# Nanobody variants against the protease Prp

The target is the ribosomal processing cysteine protease Prp from a Clostridiaceae bacterium, possibly a single domain of it.

Target sequence: MITVKVKRRSDGFPYALSCTGHAGYAEAGADIICAAVTALATTTLSALTDIIAVEVDYHLADGDIRCEVQQTEGLSAKQREGIVLLFDTFELGCEQLARSYNNEYIKVMRAR

Starting nanobody, numbered sequentially along the chain: EVQLVESGGGLVQAGGSLRLSCVASGIKVRGVTMAWYRQPPGNERDWVATILIFGTEYADSVKGRFTVSRDNAKNTLYLQMNSLEPEDTATYYCWDKSKDIWGQGTLVTVSS

Predicted complex (target, then binder):
Amino acid sequence: MITVKVKRRSDGFPYALSCTGHAGYAEAGADIICAAVTALATTTLSALTDIIAVEVDYHLADGDIRCEVQQTEGLSAKQREGIVLLFDTFELGCEQLARSYNNEYIKVMRAR
Amino acid sequence: EVQLVESGGGLVQAGGSLRLSCVASGIKVRGVTMAWYRQPPGNERDWVATILIFGTEYADSVKGRFTVSRDNAKNTLYLQMNSLEPEDTATYYCWDKSKDIWGQGTLVTVSS
Repeated sequence: MITVKVKRRSDGFPYALSCTGHAGYAEAGADIICAAVTALATTTLSALTDIIAVEVDYHLADGDIRCEVQQTEGLSAKQREGIVLLFDTFELGCEQLARSYNNEYIKVMRAR
Repeated sequence: EVQLVESGGGLVQAGGSLRLSCVASGIKVRGVTMAWYRQPPGNERDWVATILIFGTEYADSVKGRFTVSRDNAKNTLYLQMNSLEPEDTATYYCWDKSKDIWGQGTLVTVSS
């Protein structure tokens, strides 16, 4: 089971994600569900740094992916909108993937 | 505040090698997109290389001769320059995309 969380400020602004665990759909290196979640998370990480142009802190390990936007104060309106869109799209992608596999391998949680 | 300090420039013979350093403070080089630019005498700044979270990109004129890298423990970006040519003579700058901050530059002179 992969547990997916998006962390939000009290005003709802998303600033971090985590993906922990393994789908258990197939063996390591052949698990298409693990590969798909990894692709969504790493694309979000890259878009934050290269497209939105913000500093991130991150950890990438087998069964443990974390990404957090550093210094959310002083962001432009365009940056804030882009961050919201990226995290909402990431969450949407993970939810669609979870449904496609009957919610047996991915759980998307609303973390506070 | 972000500060970038380049060093390692100097006079070198054509065909030689040189390693430039860019020491950063106020950001973590691991978590941002950064680049090297150069300004030849009397010309505009030209892009040289970019380091992303997951990869590197190079201007065609430097591919196979230059390598960009980072040392996260020293919070330092490097540019290894091999097979230097007189056309590589320029002031070299590092750039942080997250804050749009430039270093002061380091001069590289390649003699024939």

All structures and changes in binding described here are predictions, not measurements.

## Lysine 97 to arginine

Changing the binder's lysine 97, in CDR3, to arginine is expected to give a much weaker binder than the starting design, which serves as the parent. Lys97 forms a salt bridge with the target's Asp50, hydrogen bonds to its backbone and rests against Ala53. The variant has no reliable placement on Prp. Arginine keeps the charge, so its broader tip may be the difficulty.

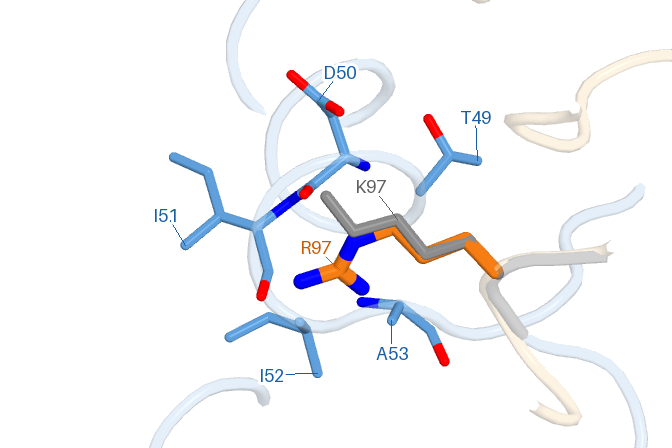
Lysine 97 to arginine overlaid on the parent's pose near Asp50 and Ala53, with the old side chain gray, the new one orange and target residues blue. Throughout, dashed lines are the polar contacts of just the one model drawn; the discussion ignores those that don't recur across predictions.

## Arginine 30 to valine

With arginine 30 in CDR1 changed to valine, the nanobody is expected to be a far weaker binder. Arg30 lies against Tyr58 on a target strand and hydrogen bonds to its backbone. Valine is short and has no side-chain donor, which may explain why no convincing complex emerges.

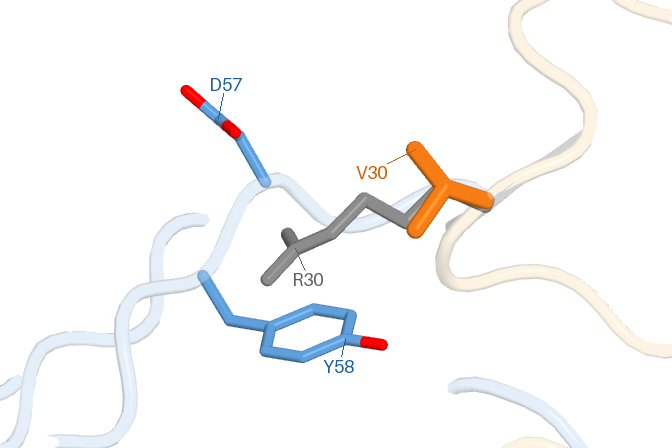
Arginine 30 to valine overlaid on the parent's pose beside the target's Asp57 and Tyr58.

## Arginine 30 to glutamine

Arginine 30 to glutamine is also expected to make a much weaker binder, and its docking is uncertain. Glutamine can donate hydrogen bonds but is shorter and neutral. Polarity alone apparently cannot reproduce what Arg30 does at the target's Tyr58.

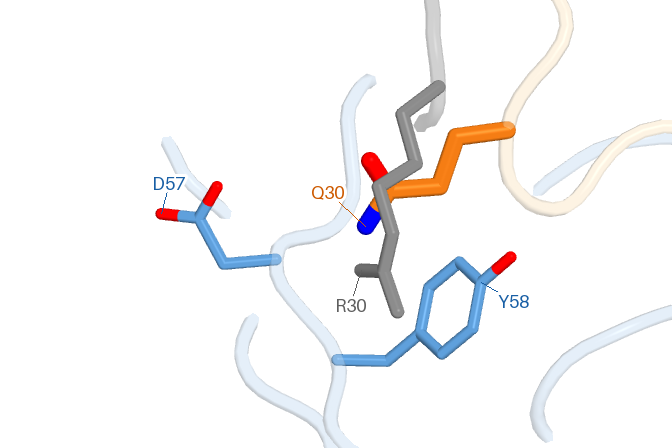
Arginine 30 to glutamine near the target's Asp57 and Tyr58.

## Arginine 30 to tyrosine

A far weaker binder is expected from arginine 30 to tyrosine. A ring could in principle stack on the target's Tyr58, but no dependable arrangement appears. The rigid side chain may be unable to both pack there and reach the backbone.

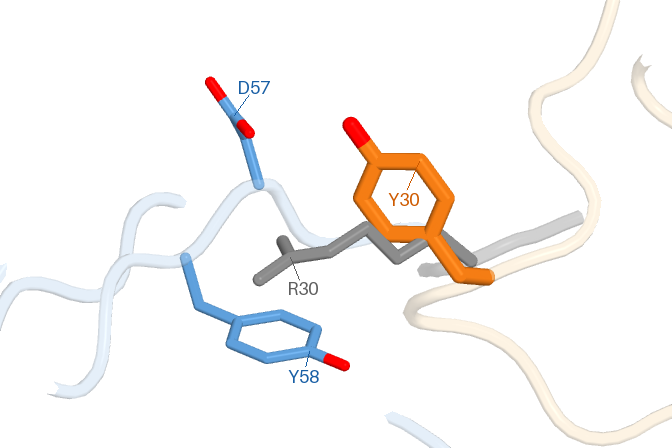
Arginine 30 to tyrosine superimposed on the parent's pose at the target's Asp57 and Tyr58.

## Lysine 28 to glycine

When lysine 28 in CDR1 becomes glycine, the expected result is a much weaker binder. Lys28 hydrogen bonds to the target's Glu55 through its own backbone, which glycine retains, so the contacts do not explain why the binding mode becomes uncertain. Added loop flexibility is one possibility.

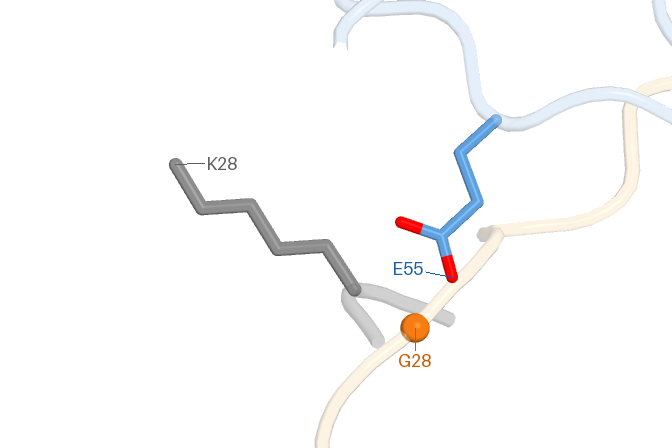
Lysine 28 to glycine beside the target's Glu55.

## Valine 32 to glutamate

The variant with valine 32 changed to glutamate is expected to be a far weaker binder. This CDR1 valine sits against Glu55 in a target loop. The change would bring two negative charges together, a plausible reason that the variant finds no clear position.

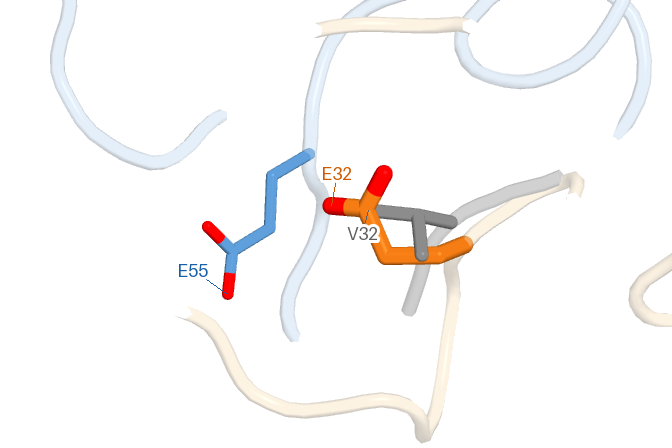
Valine 32 to glutamate overlaid on the parent's pose next to the target's Glu55.

## Glycine 31 to aspartate

Glycine 31 to aspartate, in CDR1, is expected to yield a much weaker binder. Gly31 makes a backbone-to-backbone hydrogen bond with the target's Val56, whereas the variant cannot be placed with confidence. A side chain may crowd this close approach, and an acidic one may be repelled by the target's Glu55 and Asp57.

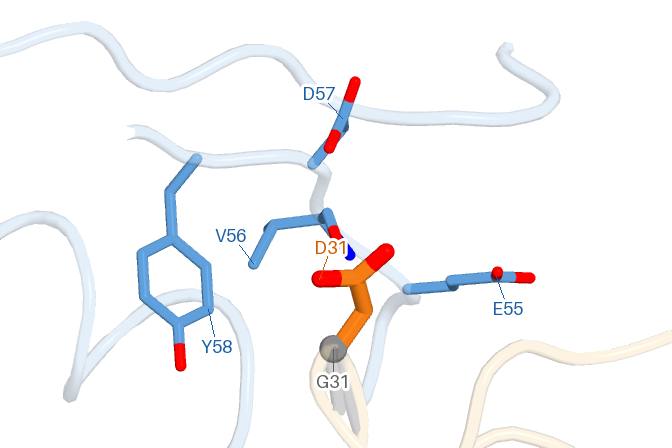
Glycine 31 to aspartate superimposed on the parent's pose along target residues Glu55 to Tyr58.

## Arginine 30 to leucine

With arginine 30 to leucine, a much weaker binder is again expected, and the complex is poorly defined. Leucine offers a nonpolar surface for the target's Tyr58 but no side-chain hydrogen bond. Taken with valine, glutamine and tyrosine, this suggests that arginine's reach and positive charge matter together.

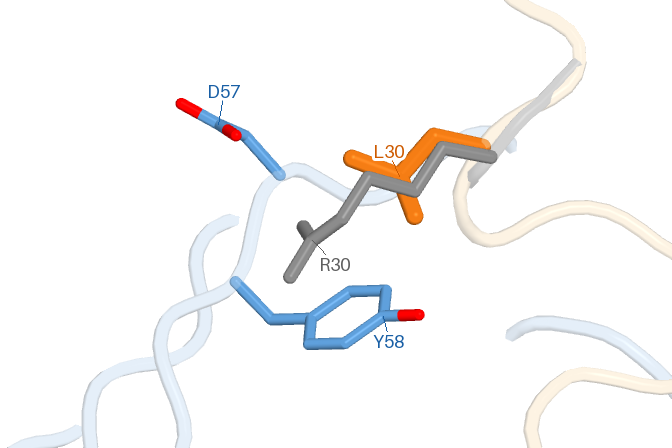
Arginine 30 to leucine overlaid on the parent's pose near the target's Asp57 and Tyr58.

## Isoleucine 27 to phenylalanine

Changing isoleucine 27 in CDR1 to phenylalanine is expected to produce a far weaker binder. Ile27 nestles against the target's Glu55, but the variant has no trustworthy fit. Both side chains are hydrophobic, so the ring's size or shape may be responsible.

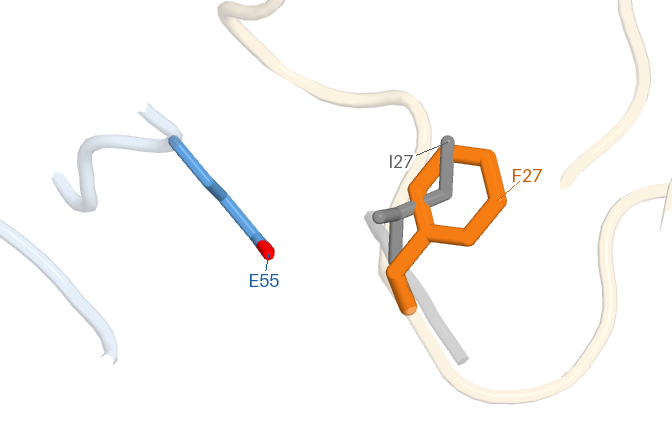
Isoleucine 27 to phenylalanine superimposed on the parent's pose beside the target's Glu55.

## Leucine 52 to methionine

With leucine 52 in CDR2 changed to methionine, the nanobody is expected to be a stronger binder. Both residues lie against Asp50 on a target helix, and the longer, unbranched methionine may settle there more easily. The binder's Thr33 loses its hydrogen bond to the target's Thr49 backbone and now bonds to Asp50. This variant becomes the parent.

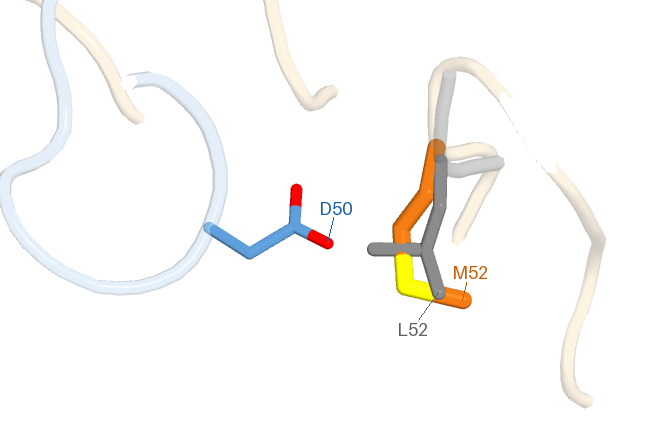
Leucine 52 to methionine beside the target's Asp50.

## Lysine 28 to phenylalanine

Lysine 28 to phenylalanine is expected to be a much weaker binder than the Met52 parent. The backbone bond to the target's Glu55 should remain possible, yet no credible complex forms. As with glycine, the contacts leave this unexplained, though both changes remove a polar side chain near an acidic residue.

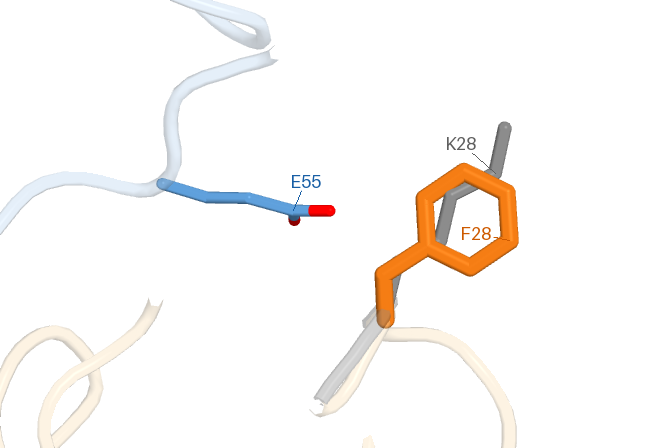
Lysine 28 to phenylalanine overlaid on the parent's pose near the target's Glu55.

## Threonine 33 to histidine

A stronger binder is expected when threonine 33 in CDR1 becomes histidine. Thr33 hydrogen bonds to the target's Asp50, and His33 does the same while also packing against it. The ring probably helps by covering more surface without giving up the polar contact. The new parent carries His33 and Met52.

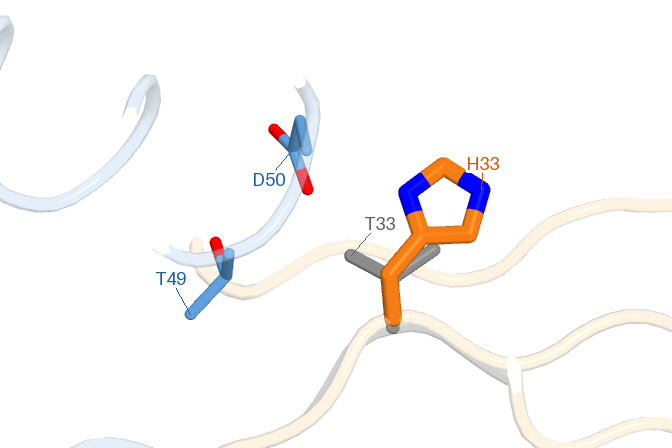
Threonine 33 to histidine near the target's Thr49 and Asp50.

## Methionine 52 to leucine

Changing methionine 52 back to leucine, with histidine 33 retained, is expected to give a much weaker binder. Met52 rests firmly on the target's Asp50, while Leu52 only grazes it. Methionine is thus favored alongside either residue at position 33, perhaps for its reach, and it stays in the parent.

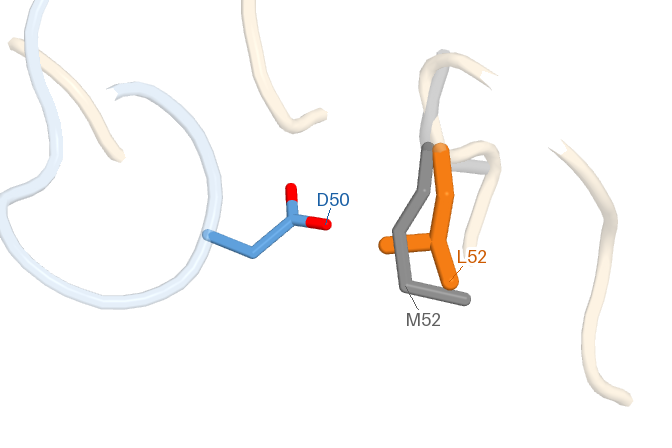
Methionine 52 to leucine next to the target's Asp50.

## Serine 98 to aspartate

The change of serine 98 to aspartate in CDR3 is expected to leave a far weaker binder. Ser98 tucks against Val54 in a target loop, while the variant's placement is unresolved. A carboxylate is probably a poor match for a nonpolar neighbor followed by the acidic Glu55.

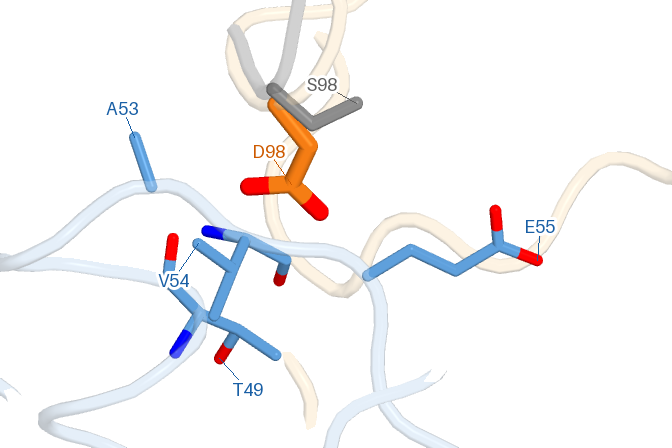
Serine 98 to aspartate superimposed on the parent's pose near the target's Ala53, Val54 and Glu55.

## Glycine 26 to arginine

Glycine 26 to arginine, in CDR1, is expected to make a much weaker binder. Gly26 only brushes the target's Glu55, so its contacts hardly account for the loss of a well-defined complex. The loop may need a backbone shape that glycine adopts most easily.

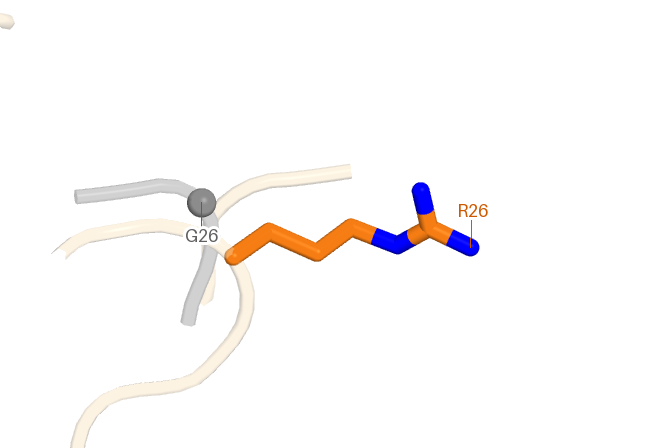
Glycine 26 to arginine, with no target residue close enough to be drawn.

## Phenylalanine 54 to proline

For phenylalanine 54 to proline in CDR2, the expectation is a far weaker binder. Phe54 covers the target's Thr42, Leu45 and Leu60, a largely nonpolar patch between helix and strand. The variant does not dock convincingly. Proline removes the aromatic ring and constrains the backbone, and either could contribute.

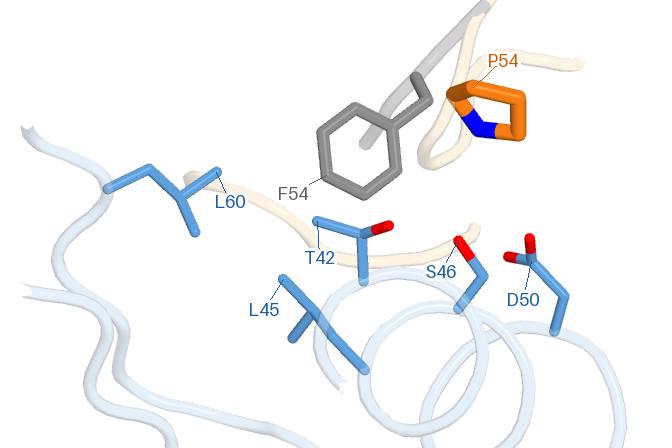
Phenylalanine 54 to proline overlaid on the parent's pose near the target's Thr42, Leu45 and Leu60.

## Lysine 28 to asparagine

With lysine 28 changed to asparagine, the nanobody is expected to be about as strong a binder as the parent. Asn28 keeps the backbone hydrogen bond to the target's Glu55 and adds one from its side chain. Given the glycine and phenylalanine results, a polar side chain seems to matter more here than a positive charge. The parent keeps Lys28.

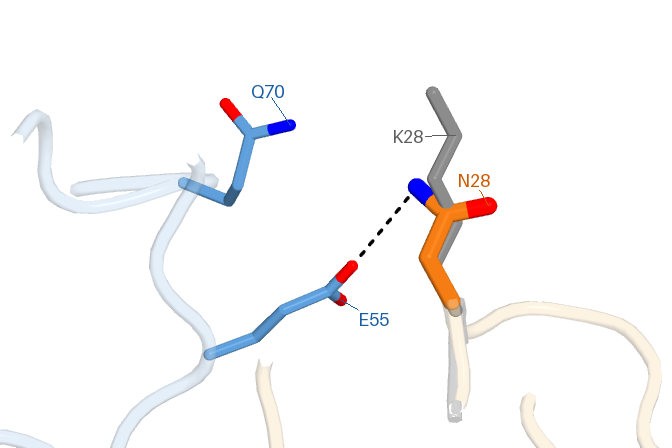
Lysine 28 to asparagine near the target's Glu55 and Gln70.

## Phenylalanine 54 to isoleucine

Phenylalanine 54 to isoleucine is expected to be a comparable binder to the parent. Ile54 still meets the target's Thr42 but no longer packs against Leu45 or Leu60. Those two contacts appear dispensable, which suggests that proline's problem lies more in backbone shape. Phe54 is retained.

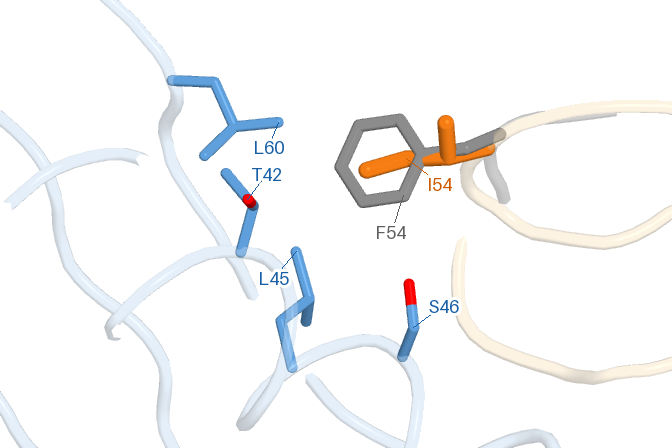
Phenylalanine 54 to isoleucine near the target's Thr42, Leu45 and Leu60.

## The resulting design

The best design combines leucine 52 to methionine with threonine 33 to histidine. It is expected to be a much stronger binder than the starting nanobody, and its interface is predicted with confidence.

Final sequence: EVQLVESGGGLVQAGGSLRLSCVASGIKVRGVHMAWYRQPPGNERDWVATIMIFGTEYADSVKGRFTVSRDNAKNTLYLQMNSLEPEDTATYYCWDKSKDIWGQGTLVTVSS

Some unchanged binder residues also differ in their contacts. Arg30 has a salt bridge to the target's Asp57, and Lys99 hydrogen bonds to Gln71. Lys97 keeps its bond to the Asp50 backbone but no longer has the salt bridge.

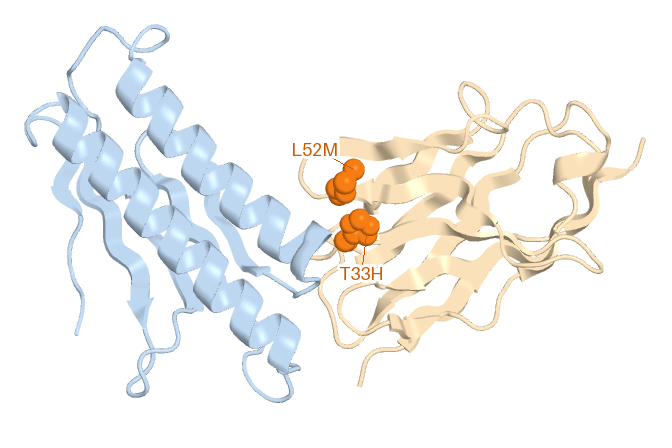
The whole final complex, with the target pale blue, the binder pale orange and the changed side chains, His33 and Met52, as orange spheres.

## What Prp wants from a binder

Both gains occur at the target's Asp50. There the predictions favor a ring that both hydrogen bonds and packs at binder position 33, a flexible methionine at 52, and lysine over arginine at 97.

Along the target's Glu55 to Tyr58, they favor keeping CDR1 largely intact: arginine at 30, glycine at 26 and 31, isoleucine at 27, valine at 32, and a polar lysine or asparagine at 28.

On the patch formed by the target's Thr42, Leu45, Thr49, Tyr58 and Leu60, the models place nonpolar side chains. Binder position 54 accepts phenylalanine or isoleucine, while Ile53 is untested.

The predictions argue against acidic residues at binder positions 31, 32 and 98, all near this acidic stretch of Prp. They also disfavor phenylalanine at 27 or 28, glycine at 28, arginine at 26 and proline at 54.